Q: What chemical problem does this site on cobalt-precorrin-5B (C(1))-methyltransferase from Methanoregulaceae pose for an antibody Fv?

The target: MEITGIPGASIHVSVPGGREVAKETLNPRIGIHGGISILGTTGLVEPWDDHLCESVRERASVPGRVVLTTGRTGLRWSRLLFPDWEVILIGGKIREVLQDRTGETVLCGLPALILRFLYPGILSGTGYDTVEELLQDPVFPGKMEHAFDLARKNYPNLRVVLLDRQGRVLGDSG

The starting design: VH: QVQLQESGPGLVAPSQSLSITCTVSGFSHTSYVDNWVRQPPGKGLEWLGMISYSGSTDYNSALKSRLSISKDNSKSQVFLKMNSLHTDDTARYYCARLLPSKKSYWGQGTTLTVSS VL: DIVLTQSPASLSASVGETVTITCRASGNIYVFLAWYQQKQGKSPQLLVYYASNLKDGVPSRFSGSGSGTQYSLKINSLQPEDFGSYYCQHYLDGPWTFGGGTKLEIK

Here is the predicted structure of the unmutated complex.
Amino acid sequence: MEITGIPGASIHVSVPGGREVAKETLNPRIGIHGGISILGTTGLVEPWDDHLCESVRERASVPGRVVLTTGRTGLRWSRLLFPDWEVILIGGKIREVLQDRTGETVLCGLPALILRFLYPGILSGTGYDTVEELLQDPVFPGKMEHAFDLARKNYPNLRVVLLDRQGRVLGDSG
Amino acid sequence: QVQLQESGPGLVAPSQSLSITCTVSGFSHTSYVDNWVRQPPGKGLEWLGMISYSGSTDYNSALKSRLSISKDNSKSQVFLKMNSLHTDDTARYYCARLLPSKKSYWGQGTTLTVSS
Amino acid sequence: DIVLTQSPASLSASVGETVTITCRASGNIYVFLAWYQQKQGKSPQLLVYYASNLKDGVPSRFSGSGSGTQYSLKINSLQPEDFGSYYCQHYLDGPWTFGGGTKLEIK
């Protein structure tokens, strides 16, 4: 479920035969990223491609502060955690968007894409194949702190907030 | 019962290549990392490199140009190859399997002597 | 690469004494430090992982501590079976490295 900042609206769109329907979000400054859900979609769907990536980069280049998030779960919780901030769904395009950022930036969401971006070698030597497996290991806080130090070194305007699926904060670099 | 057994040539001439095989038995998980470690006579431990179940490798930076680690999961075997041997490569060579649960299993090691 | 400086290189102590071995890392290893014991003629054995967690079966007289770049292994009330060599090892990222070792001898 995407959180749009306009309470009480949910629109379902069903397209027989694979026809897609694009629908404007209830917050017109925020595009919808992801698939269609019978129960969870606000009704705006755009195919993911290079054109959509350029549009996301343009929206994220605004002056001032933003929250960037990687998926629908992160979008929902980021809007609740940062109610006065513009929250932009960027998917996996973290590097592309961050290279254009000049203002205060929060990268907030589920750990896997964010940590793999910040710390590409995070799984090296662990015996795990996924960040999700690593999260269950007591060693995870050390890996997270290292990722935060890399973030501070490489992106001085960036704050990182990692969430579980219930919106609880697993870690905050700021 | 998990067992690791190293098997190698024992004695090799300088400039030739080393090949050592680690055979692992009694193990059924795929979440682990296998390591090669050597110990020259009377000296400390030196990490050589590692390989995961999926085949991802990393190597000792000073030795990387001479090392290759590979494996055959169907035979439960891990291989160490080292080229261009020097007499100071004389050491006991160990394989070790490390799990995320921090269980570690070591072979008893095999001695390599590099001499004319 | 992270260099681990282990001290002392050798140590003599009596049964019943408490000893401490130190390991200093050249950069932050975020508590990704292990301690190994190696008895003469045997393979190394893991004692401590994640700086302070004792491996199952290791006597409680062993304890590890530290953070950042400074780590230590403490052995309370030394027993005859504790003599041998001790190595720290970091395992944050590859390449991994060992400390130079500490030979613990019983007086």

A: The binder must cover both a glycine-rich loop, which offers much bare backbone, and a helix mixing nonpolar and charged groups. Every structure and outcome here is computed, not measured. Binder residues carry VH or VL, and the rest are the target's. Numbering runs sequentially along each chain.

Q: What would you expect from leucine in place of VL Trp96?

A: Expect much weaker binding. The CDR-L3 tryptophan lies against Gly125, and the mutant has no reliable pose. The broad ring may help seat this design on the loop.

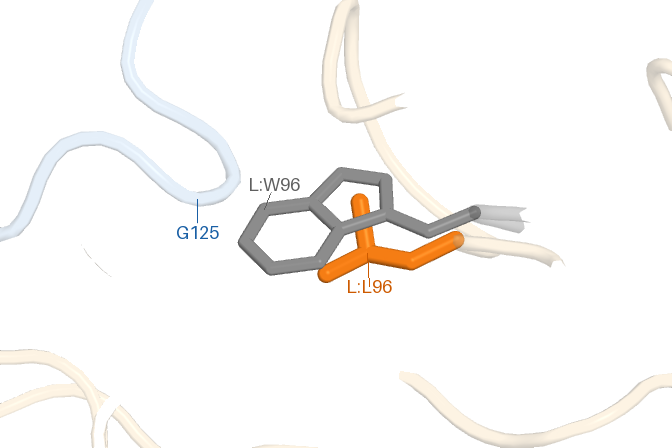
Leucine (orange) in place of VL Trp96 (gray), with target Gly125 (blue). The close-ups each come from a single predicted structure, whose polar contacts are dashed; only those that persist from model to model count as bonds in the text.

Q: With alanine in place of VH Val33 and glycine in place of VH Ser101, is the complex more or less stable?

A: Far less stable, by prediction. VH Val33 in CDR-H1 touches Gly125, while VH Ser101 in CDR-H3 has no lasting partner. The mutant's placement is uncertain, and this pair cannot show which substitution is responsible.

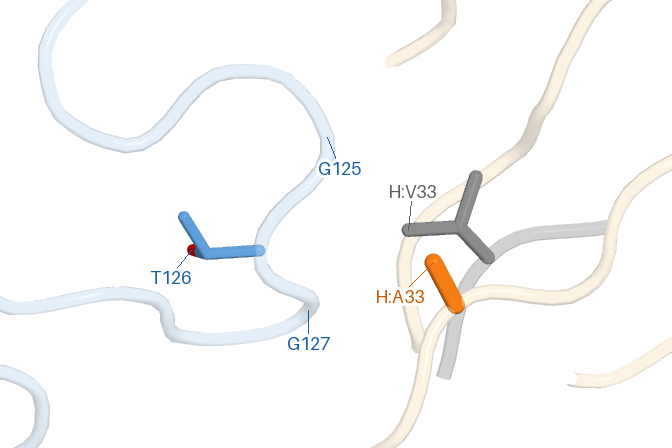
Alanine in place of VH Val33, with target Gly125, Thr126 and Gly127.

Q: Would threonine in place of VH Val33 beat the working design?

A: Probably not; it is predicted to fall far short. Threonine keeps valine's shape but trades a methyl for a hydroxyl, and no convincing complex forms. The Gly125 contact may need a nonpolar surface.

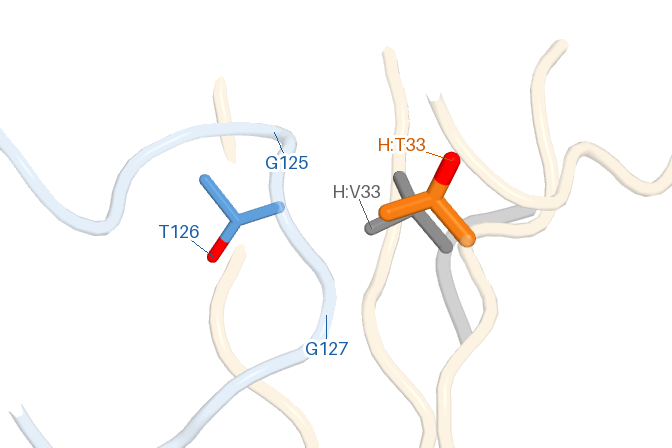
Threonine in place of VH Val33, with target Gly125, Thr126 and Gly127.

Q: Does alanine in place of VH Val33, alone, hold the target more tightly?

A: Seemingly not; the modelled grip loosens greatly. This substitution suffices to unsettle the pose, perhaps because alanine is too short to reach Gly125.

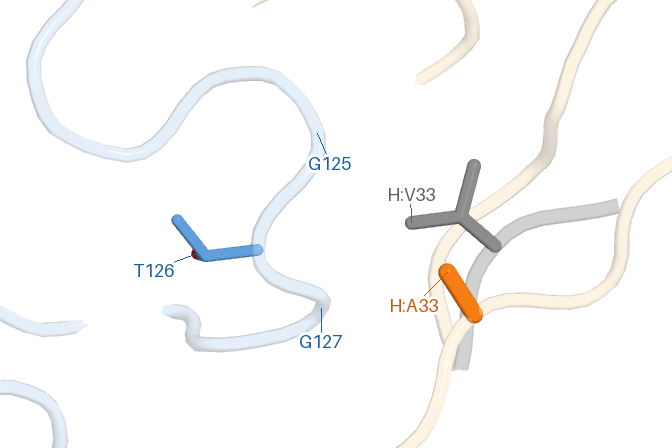
Alanine in place of VH Val33, with target Gly125, Thr126 and Gly127.

Q: Do leucine in place of VL Tyr30 and glycine in place of VL Phe32 disrupt association?

A: Yes, severely, in the prediction. These CDR-L1 rings cover the helix: tyrosine lies along Gly142, Glu145, His146 and Asp149, hydrogen-bonding to the last two, while phenylalanine meets Val139, Gly142 and Lys143. Without both, no dependable pose emerges.

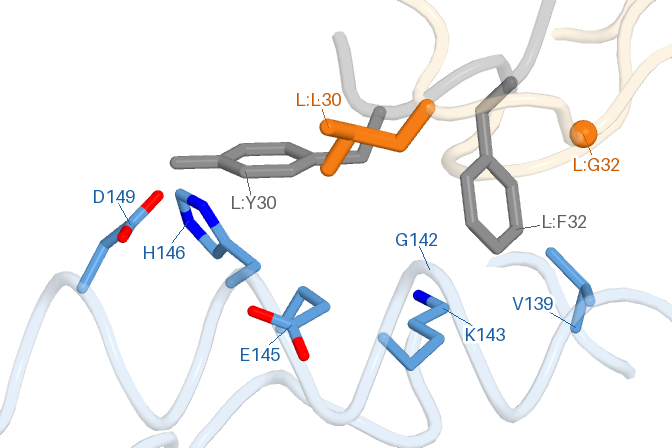
Leucine and glycine in place of VL Tyr30 and VL Phe32, with target Val139, Gly142, His146 and Asp149.

Q: Should glutamate in place of VH Asp58 leave binding intact, or change it?

A: The predicted change is for the better. The CDR-H2 aspartate only grazes Ser124, whereas glutamate hydrogen-bonds to it, presumably because the extra methylene adds reach. This becomes the working design.

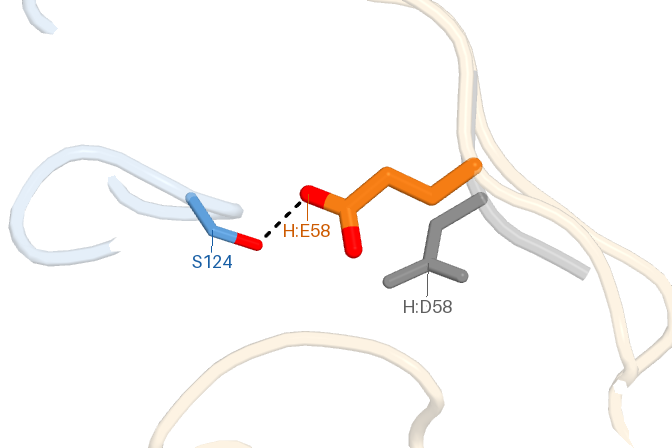
Glutamate in place of VH Asp58, with target Ser124.

Q: What would you expect from serine in place of VH Glu58?

A: Expect weaker binding. Serine can form hydrogen bonds but loses the one to Ser124, which again suggests that length matters. Glutamate stays.

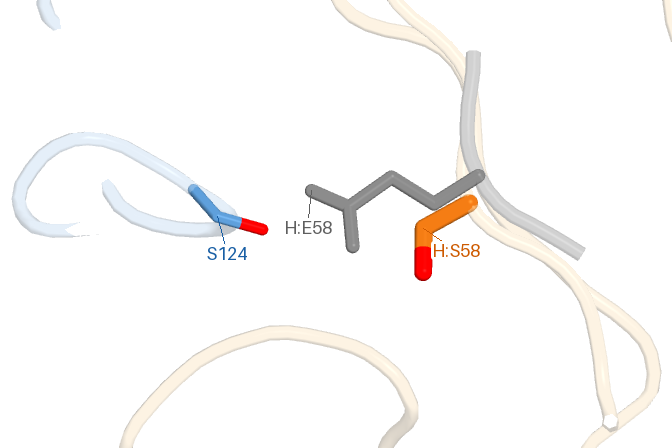
Serine in place of VH Glu58, with target Ser124.

Q: Does aspartate in place of VL Asn28 make the complex more or less stable?

A: Less stable, as modelled. The neutral CDR-L1 asparagine brushes Asp149. Aspartate puts a second negative charge there, and the two probably repel.

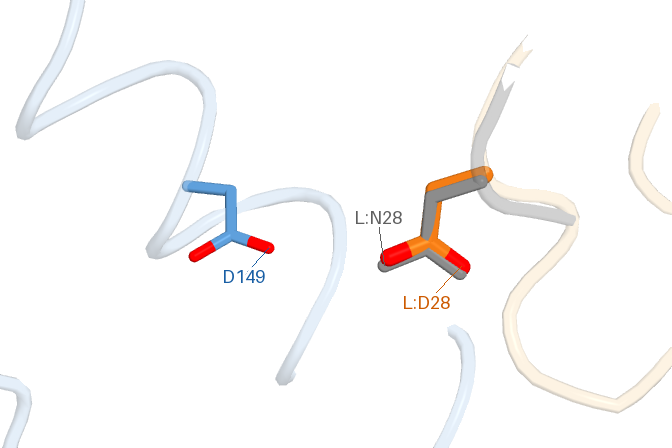
Aspartate in place of VL Asn28, with target Asp149.

Q: Would threonine in place of VL Leu92 outdo the working design?

A: It is expected to fall far short. The CDR-L3 leucine rests on His146 while its backbone hydrogen-bonds to Lys143. The mutant cannot be placed reliably, so a smaller, polar side chain may support that arrangement poorly.

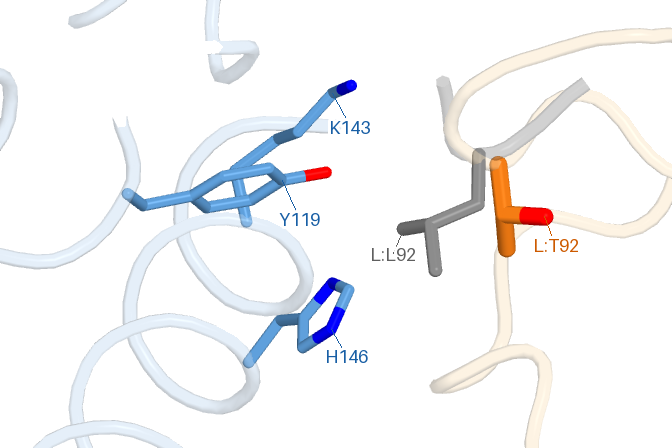
Threonine in place of VL Leu92, with target Tyr119, Lys143 and His146.

Q: Do histidine in place of VL Tyr30 and isoleucine in place of VL Leu92 tighten the hold?

A: Seemingly not; the computed grip loosens. Histidine keeps the hydrogen bond to Asp149 but not to His146. Isoleucine retains leucine's contacts and adds a backbone bond to Tyr119. Meanwhile VL Asp93 switches its bond from Tyr119 to His146, VL Gly94 loses its backbone bond to Ser124, and VH Pro100 leaves Tyr128. Neither substitution can be blamed alone.

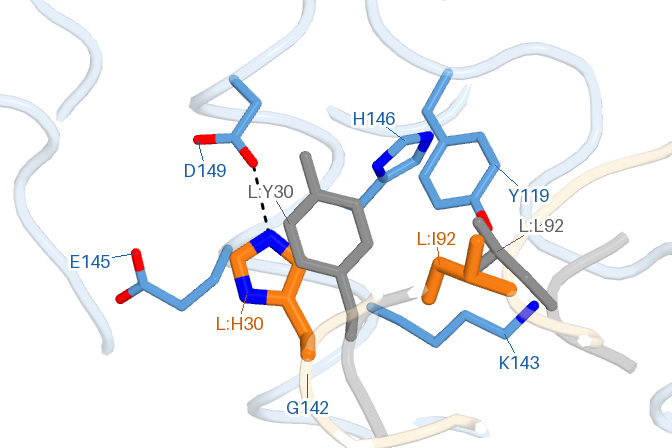
Histidine and isoleucine in place of VL Tyr30 and VL Leu92, with target Tyr119, Lys143, His146 and Asp149.

Q: Does phenylalanine in place of VL Leu92 disrupt association?

A: Yes, severe disruption is predicted. Leucine's contacts with Lys143 and His146 give way to an uncertain pose. Being nonpolar is apparently not enough, and the ring may be too bulky.

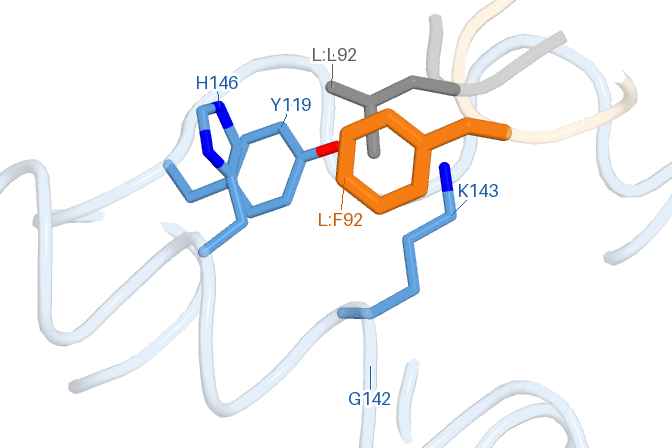
Phenylalanine in place of VL Leu92, with target Tyr119, Gly142, Lys143 and His146.

Q: Should glycine in place of VH Ser101, with valine in place of VL Phe32, change binding?

A: Yes, for the better, by prediction. Valine keeps Val139 but gives up Gly142 and Lys143, and glycine, like serine, has no steady partner. VH Val33 also leaves Gly125, and VL Leu92 leaves His146. These contacts do not explain the gain. Both substitutions join the working design.

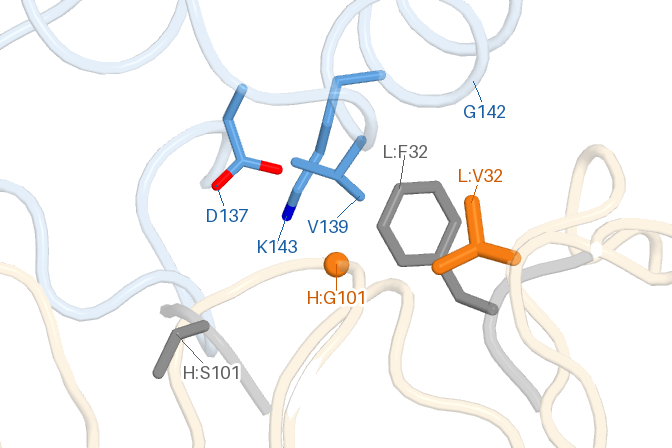
Valine in place of VL Phe32 and glycine in place of VH Ser101, with target Asp137, Val139, Gly142 and Lys143.

Q: What would you expect from isoleucine in place of VH Gly101?

A: Expect roughly unchanged binding. Neither residue engages the target consistently, although VH Leu99 now meets Thr126. Glycine stays.

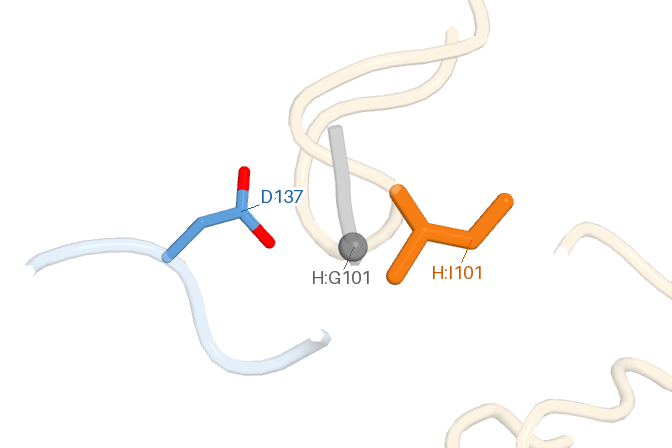
Isoleucine in place of VH Gly101, with target Asp137.

Q: With leucine in place of VL Trp96 in the current working design, is the complex more or less stable?

A: More stable, as modelled, and leucine is kept. It only skims Gly125, where tryptophan lies flush, so the contacts offer no explanation. The same substitution does badly in the starting design; the intervening changes perhaps make the ring dispensable.

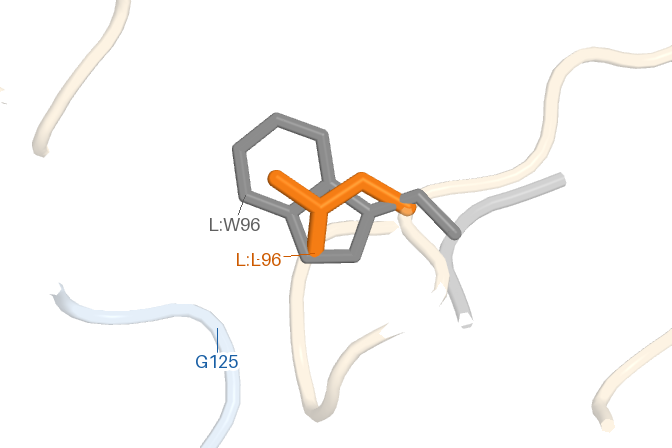
Leucine in place of VL Trp96, with target Gly125.

Q: Would alanine in place of VL Gly94 beat the working design?

A: Probably not; they are predicted to be even. This CDR-L3 position bonds to Ser124 through its backbone, which alanine also does. VL Asp93 gains contact with Ser124, to no clear benefit, and glycine remains.

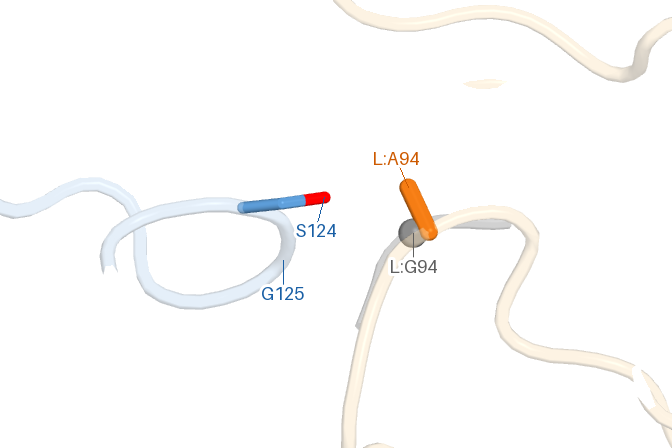
Alanine in place of VL Gly94, with target Ser124 and Gly125.

Q: Does threonine in place of VH Glu58 hold the target more tightly?

A: Seemingly not; the predicted grip loosens. Glutamate by now bonds to both Ser124 and the Gly125 backbone, while the shorter threonine scarcely reaches Ser124. VH Ser52 loses Gly127, VH Ser54 loses Asp129 and VL Tyr91 loses Val139. New contacts of VH Val33 with Gly125 and VH Pro100 with Thr126 apparently do not compensate.

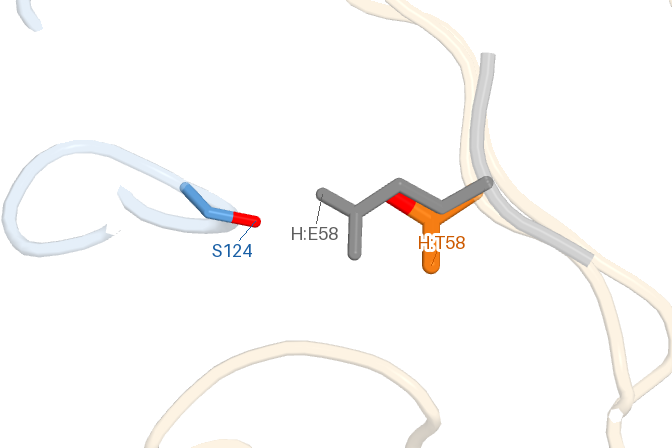
Threonine in place of VH Glu58, with target Ser124 and the old binder laid onto the new pose.

Q: Does lysine in place of VL Asp93 disrupt association?

A: Yes, association is predicted to weaken. The CDR-L3 aspartate hydrogen-bonds to Tyr119 and forms a salt bridge with Lys143. Lysine merely brushes these and Ser124, probably in part because its positive charge cannot pair with Lys143.

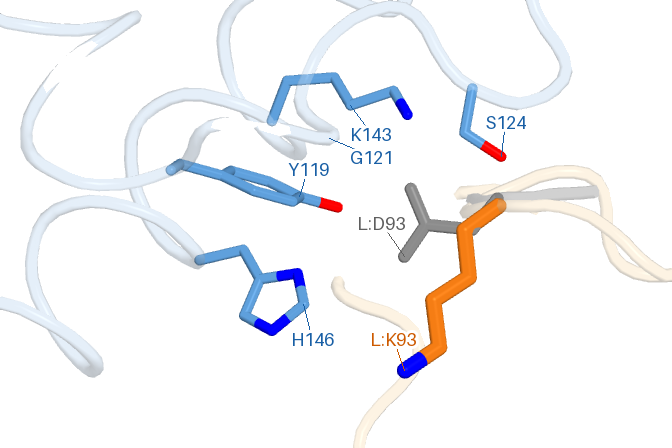
Lysine in place of VL Asp93, with target Tyr119, Ser124 and Lys143.

Q: Which design comes out best overall?

A: The one carrying VH Glu58, VH Gly101, VL Val32 and VL Leu96. It is predicted to bind far better than the start, with a confidently modelled interface.

Its sequence: VH: QVQLQESGPGLVAPSQSLSITCTVSGFSHTSYVDNWVRQPPGKGLEWLGMISYSGSTEYNSALKSRLSISKDNSKSQVFLKMNSLHTDDTARYYCARLLPGKKSYWGQGTTLTVSS VL: DIVLTQSPASLSASVGETVTITCRASGNIYVVLAWYQQKQGKSPQLLVYYASNLKDGVPSRFSGSGSGTQYSLKINSLQPEDFGSYYCQHYLDGPLTFGGGTKLEIK

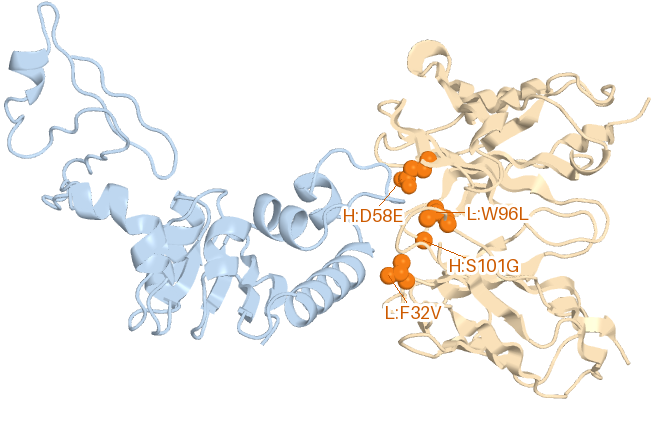
The whole final complex, with the target pale blue, the binder pale orange and side chains that differ from the start as orange spheres.

Q: What does this target want from a binder?

A: Along the loop, the predictions favor a hydrogen-bond acceptor with the reach of VH Glu58 for Ser124 and Gly125. Around it, VH Met50, VH Ser52 and VH Ser31 cover Gly125, Gly127 and Tyr128, while VH Ser54 bonds to Asp129 and the VL Gly94 backbone to Ser124.

Along the helix, they favor the ring and hydroxyl of VL Tyr30, nonpolar contact with Val139 from VL Val32 and VL Tyr91, and the acid of VL Asp93 for Lys143 and Tyr119. VL Leu92 is preferred too, although its bond to Lys143 comes from the backbone.

They argue against shortening VH Glu58, putting like charges beside Asp149 or Lys143, and replacing VL Leu92 with threonine or phenylalanine. Shrinking VH Val33 or making it polar is also disfavored, at least in the starting design. Leucine at VL position 96 is favored only with the other retained substitutions present, so that position must be judged in context.